The target is a head decoration protein from Streptosporangiaceae, or possibly one domain of it. The site combines strands and loops, with hydrophobic side chains alongside several glutamines.

Target sequence: MAGNPSVYGCQIALDYLTGRALDYASARTTYLALLTGNIADDALMSAMPEVTTAGYARQAVTWGAPSNARPSSAANSAVITFGPVTADMPVPVTYAALVTVSTGTAGKIIHKWLLDAPQQPVNGQALQIAIGKLVLTAN

Starting binder, an 84-residue minibinder: SLPLAPYYHPSAEAAMRSALARLRSPGWVLTSVTEEPDGSLLFGFRNRRTGVPNPIRVDVSKLSPERRRELARAAREALRRRRQ

Predicted starting complex, target first:
Amino acid sequence: MAGNPSVYGCQIALDYLTGRALDYASARTTYLALLTGNIADDALMSAMPEVTTAGYARQAVTWGAPSNARPSSAANSAVITFGPVTADMPVPVTYAALVTVSTGTAGKIIHKWLLDAPQQPVNGQALQIAIGKLVLTAN
Amino acid sequence: SLPLAPYYHPSAEAAMRSALARLRSPGWVLTSVTEEPDGSLLFGFRNRRTGVPNPIRVDVSKLSPERRRELARAAREALRRRRQ
């Protein structure tokens, strides 16, 4: 499943297509954050329920080229690994969000996905997304 | 939806220690023990509070006999608690 873009994600796509300046133009790396709950389409990063468990950090995503098709899709071209965590997660991970900064909340949320199943790793476990499984789609 | 899968790190010893911790924890319920074709044991656990499954695979062929016995004893104890 391709998940849902945020309001901001929709806006920057339209800005690009209409030739308007992008406020997210110079730092093009995107990061995946893991969340313990859903977020509104217009949520601020300061309000997202991000994992805080020791050993967790956001992971930069390497993207493959968009497919030559409609709908067009792009997916991660490298495995994404979180952890291993160094404490048990007290609350399950249920969503992921694509964000514009590697740390802090001074960025934007571009896209969100519901996980296929909740994940609640214990001390010493990592979580992974296989190549090709984090998908963005434009239709 | 996004497939995010647990990845269990590389040594049989680390996997065994994690399984033992869960087998001995009141916070986790042992739901199954399955022998895989390669001789590994797959421990099915569910978090007692959240219900979230968290299976742990242990390659017991790489453990000493003493470690294998320790794991077996802990599993029997966990199954006994589950029945009560």

The binder's N-terminal loop runs along target residues 114–116 and 126–129, while other parts of the binder meet the target loop around Q120. All mutations are in the binder. The structures, and every verdict on whether binding improves, worsens or holds, come from computation rather than measurement.

The first mutant is S1->K/L4->S/Y8->M. S1 hydrogen-bonds to target M1 and D116, L4 nestles among target L34, L115, L127 and I129, and Y8 touches target Q125. By the model, this mutant is much less likely to bind. It has no reliable placement. Losing the hydrophobic L4 is a plausible cause, though the mutations are not separated.

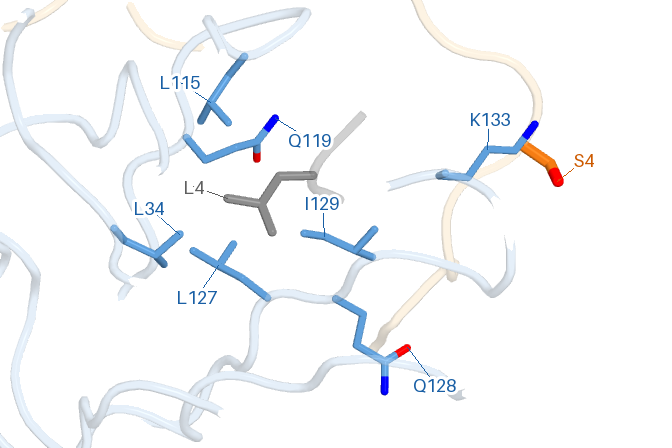
L4->S overlaid on the starting pose near target L115, L127 and I129, with the old side chain gray, the new one orange and target residues blue. Here and below, any dashes link polar atoms that lie close in one sampled model; a bond that most other predictions lack is treated as absent in the text.

L2->R replaces a leucine that lies against target W113, L115, I129 and L134 and makes backbone hydrogen bonds to target L114 and D116. Binding becomes far less likely in the model. No dependable pose emerges, probably because a long, charged side chain suits this hydrophobic patch poorly.

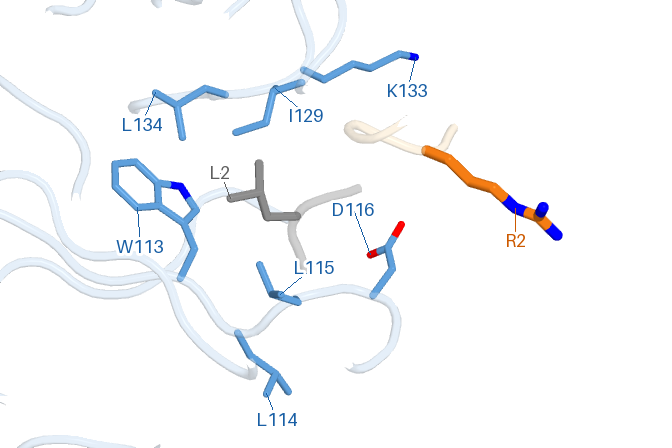
L2->R overlaid on the starting pose near target W113, L115 and L134.

A5->L/E35->R changes an alanine whose backbone pairs with target Q128 and a strand glutamate with no lasting target contact. The prediction is that binding is much less likely. The binder cannot be placed with confidence, and the original contacts do not explain why.

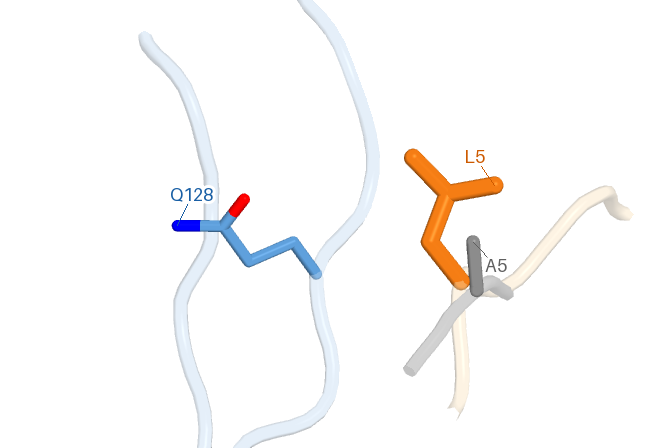
A5->L beside target Q128.

L4->I alters the leucine in the hydrophobic cluster, whose backbone also bonds to target Q119. This mutant is modelled as about equally likely to bind, and the starting design remains the current lead. Isoleucine keeps target L115, Q119, L127 and I129 but loses L34 and Q128, while binder S1 and P3 loosen their hold on target D116. Similar size and hydrophobicity apparently suffice.

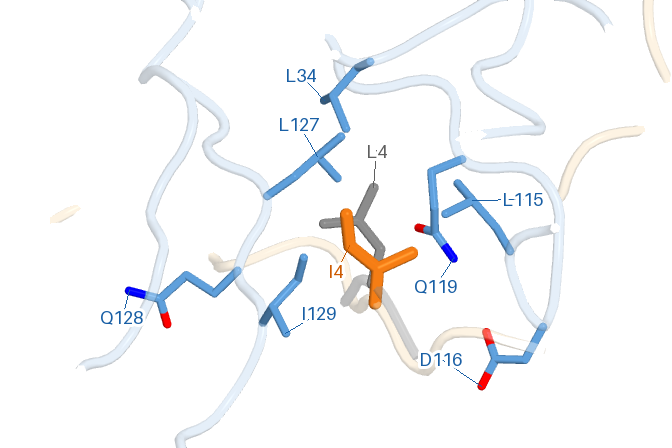
L4->I among target L34, L115, L127 and I129.

In Y7->Q/T50->S, the tyrosine pairs its backbone with target A126 and touches Q128, and the threonine rests on target P92 and hydrogen-bonds to Q120. The model rates the mutant more likely to bind, making it the current lead. Both new residues keep those contacts, and binder R49 loses a hydrogen bond to the backbone of target P90. The contacts leave the gain unexplained, but neither the ring nor the threonine methyl seems necessary.

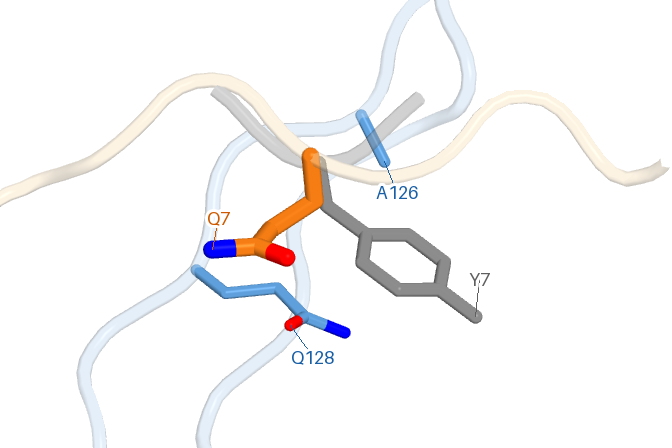
Y7->Q beside target A126 and Q128.

L2->K/R22->K changes the leucine beside target W113 and a helix arginine that now touches only target V122. The computed likelihood of binding falls sharply. The pose is uncertain, as with L2->R, which points to the charge at position 2, although R22->K may contribute.

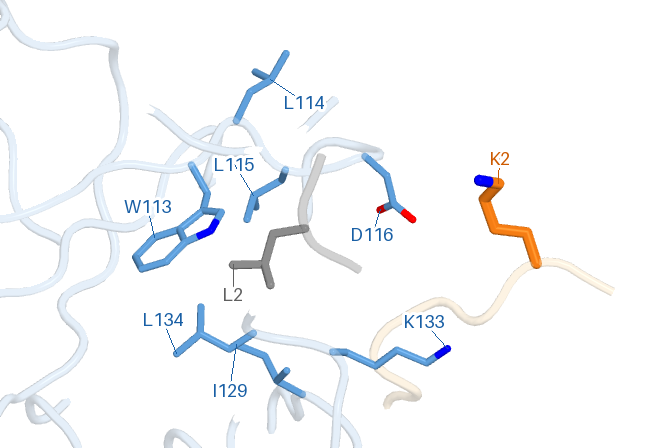
L2->K overlaid on the lead's pose near target W113, L115 and L134.

L4->G removes the side chain that reaches target L34, L115, L127 and I129. On its own, it leaves the binder much less likely to bind, by the model. No credible pose remains. Glycine probably leaves the hydrophobic cluster unfilled and makes the loop more flexible.

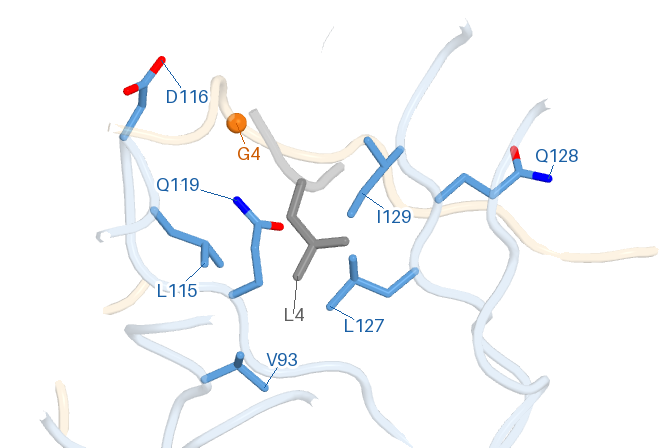
L4->G near target L115, L127 and I129.

E36->L replaces a strand glutamate that has no persistent contact with the target. Binding is predicted to be more likely, and this becomes the current lead. The leucine makes no steady contact either, so any benefit is presumably indirect, perhaps through the binder's own fold.

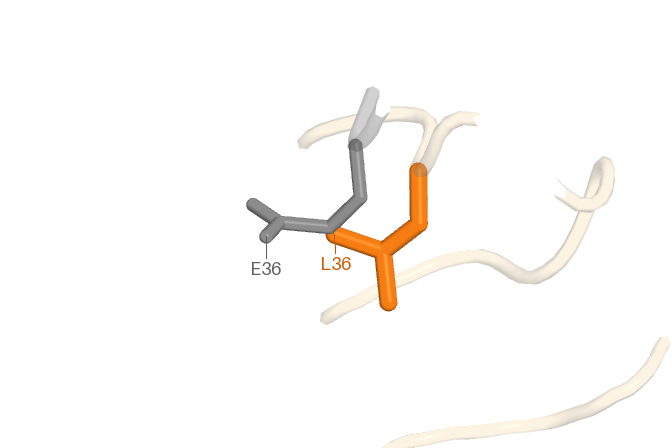
E36->L, with no target residue close enough to be drawn.

L4->S/A5->Q changes the leucine in the hydrophobic cluster and the alanine paired with target Q128. The model finds this mutant far less likely to bind. It yields no trustworthy pose, consistent with the other mutants that take hydrophobic bulk from position 4, though the glutamine's share is unknown.

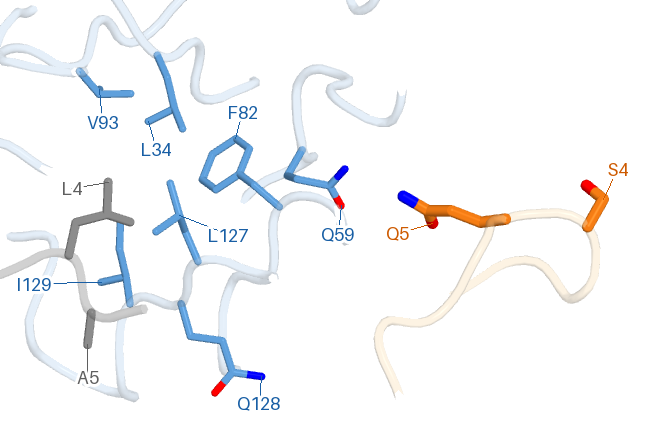
L4->S/A5->Q overlaid on the lead's pose near target L34, F82, L127 and Q128.

L2->I/A5->L/Q7->Y alters three residues whose backbones pair with the target, at L114 and D116, at Q128 and at A126, respectively. Predicted binding is much less likely. The pairing survives, but I2 loses target I129 and one hydrogen bond to D116. Isoleucine's branching may fit this patch less well, and restoring Y7 may also cost something.

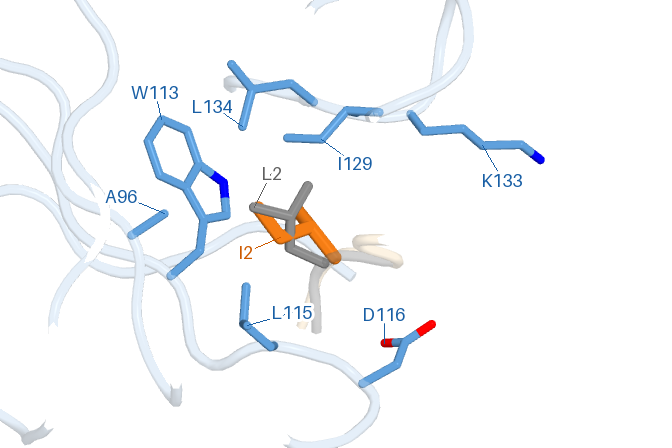
L2->I among target W113, L115, I129 and L134.

P3->N/A5->L replaces a proline resting against target D116 and K133, together with the alanine paired with target Q128. By the model, the chance of binding drops steeply. N3 only grazes the target, although L5 keeps the backbone pairing and binder Q7 gains a hydrogen bond to target Q128. Proline's rigidity may help position the leucines on either side.

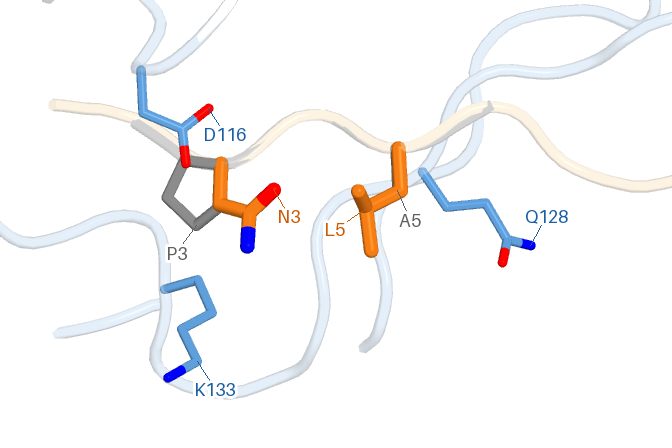
P3->N/A5->L near target D116, Q128 and K133.

In S1->N/R22->F, the serine hydrogen-bonds to target M1 and D116, and the arginine touches target V122. This pair is computed to be much less likely to bind. F22 keeps its contact, but N1 lies against target L114 and D116 without the hydrogen bonds, and binder H9 leaves target G124 and Q125. The lost bonds may account for the decline.

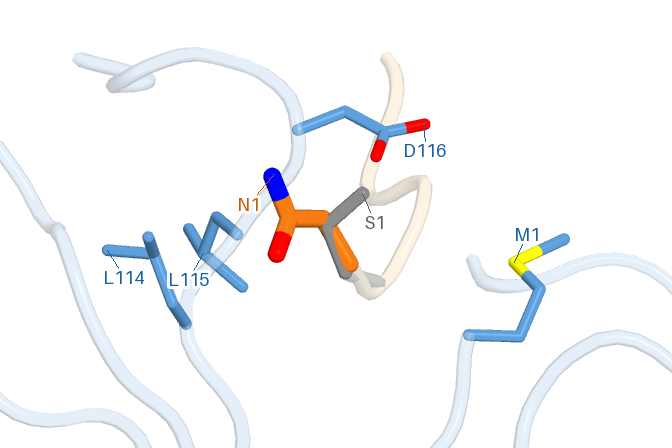
S1->N near target M1, L114 and D116.

L2->F/N47->V changes the leucine on the W113 patch of the target and a strand asparagine touching target Q120. Binding is far less likely according to the model. The placement is unreliable. An aromatic ring may be the wrong shape for the patch, but N47->V cannot be excluded as a cause.

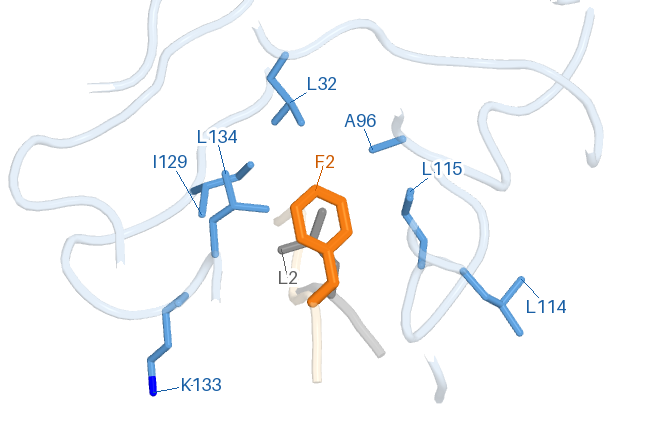
L2->F near target L115, I129 and L134.

L2->Y/A5->L alters the same leucine and the alanine paired with target Q128. The mutant comes out much less likely to bind in the model. It has no well-defined pose, in keeping with a patch that prefers leucine's shape, though the second mutation clouds the comparison.

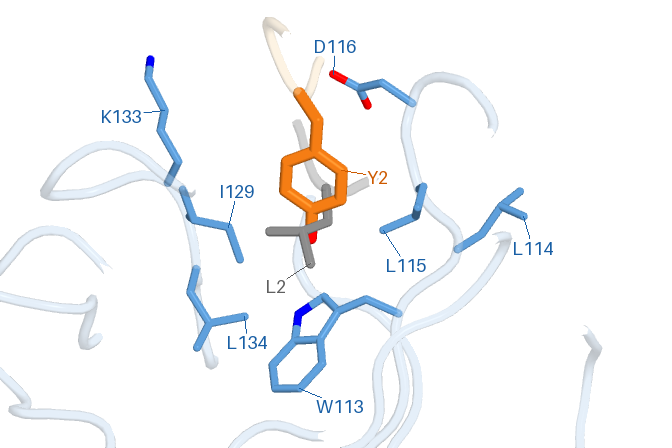
L2->Y overlaid on the lead's pose near target W113, I129 and L134.

S1->L/H9->R replaces the serine bonded to target M1 and D116 and a histidine touching target G124 and Q125. The modelled likelihood of binding is much lower. L1 touches target A2 and residues 114–116 but forms no hydrogen bonds. R9 has no steady contact, binder Y8 takes over the histidine's partners, and binder P3 loses target D116. As with S1->N, the serine's bonds may be what is missed.

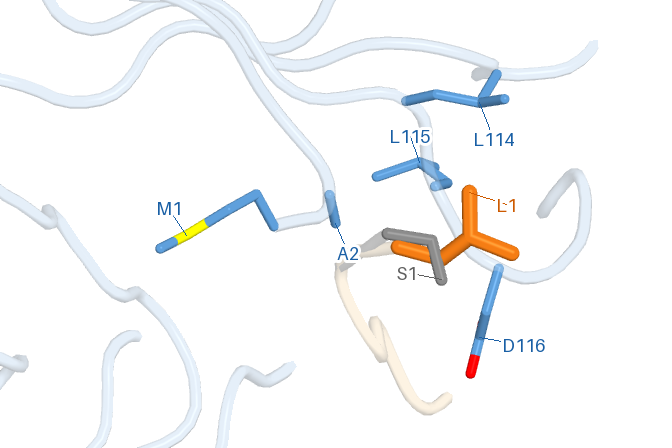
S1->L near target M1, A2, L114 and D116.

Y8->H/L23->F/E35->R changes loop, helix and strand residues, none of which steadily touches the target in the current lead. The model judges it more likely to bind, and all three mutations are carried forward. The new residues also lack steady contacts, while binder P6 gains target L127 and binder H9 loses target G124 and Q125. A shift of the loop may help, but no single mutation can be credited.

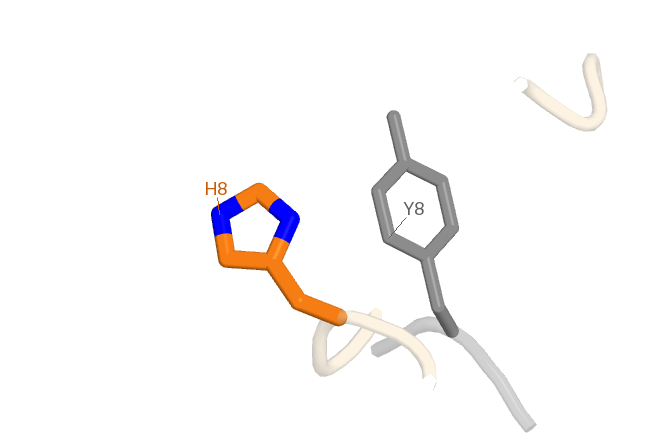
Y8->H, with no target residue close enough to be drawn.

A5->L/W28->N replaces the alanine paired with target Q128 and a strand tryptophan lying against target Q120 and V122. This mutant is more likely to bind, by the model, and becomes the current lead. L5 keeps the backbone pairing, and N28 only brushes target D88 and V122, so the contacts do not explain the gain. A5->L and E35->R, unfavorable together in the starting design, are now both present, which suggests that their effects depend on the surrounding sequence.

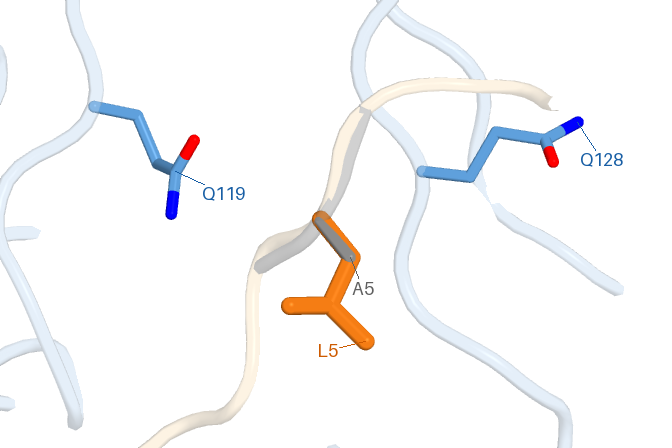
A5->L near target Q119 and Q128.

This last mutant is the best overall. It carries A5->L/Y7->Q/Y8->H/L23->F/W28->N/E35->R/E36->L/T50->S, has a confidently modelled interface, and is predicted to be far more likely to bind than the starting design.

Final sequence: SLPLLPQHHPSAEAAMRSALARFRSPGNVLTSVTRLPDGSLLFGFRNRRSGVPNPIRVDVSKLSPERRRELARAAREALRRRRQ

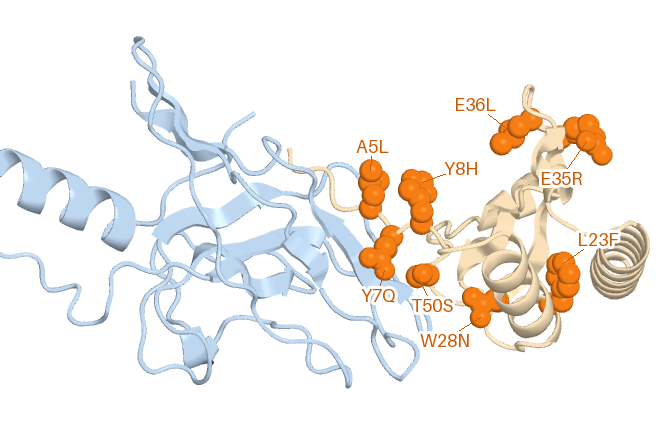
The final complex, with the target pale blue, the binder pale orange and side chains that differ from the start as orange spheres.

The predictions favor a binder whose N-terminal loop pairs its backbone with target L114, D116, A126 and Q128 and presents two aliphatic side chains. Position 2 favors leucine against target W113, L115, I129 and L134. Position 4 takes leucine or isoleucine against target L115, L127 and I129, with leucine also reaching L34 and F82 in the final design. Serine at 1 and proline at 3 appear worth keeping beside target D116, although they were changed only in combination. Positions 5 and 7 bond through their backbones and allow more variety, with leucine and glutamine in the best design. Binder R22, N47, S50, V52 and N54 complete the interface around target P92 and residues 118–125, where small polar side chains supply hydrogen bonds to Q120 and Q125.

The predictions most clearly disfavor arginine at position 2 and glycine at position 4. Mutants with lysine, isoleucine or an aromatic residue at 2, or serine at 4, also fare poorly, though each carries other changes. The predicted gains all leave the first four residues intact and come from changes at the edge of the interface or away from it.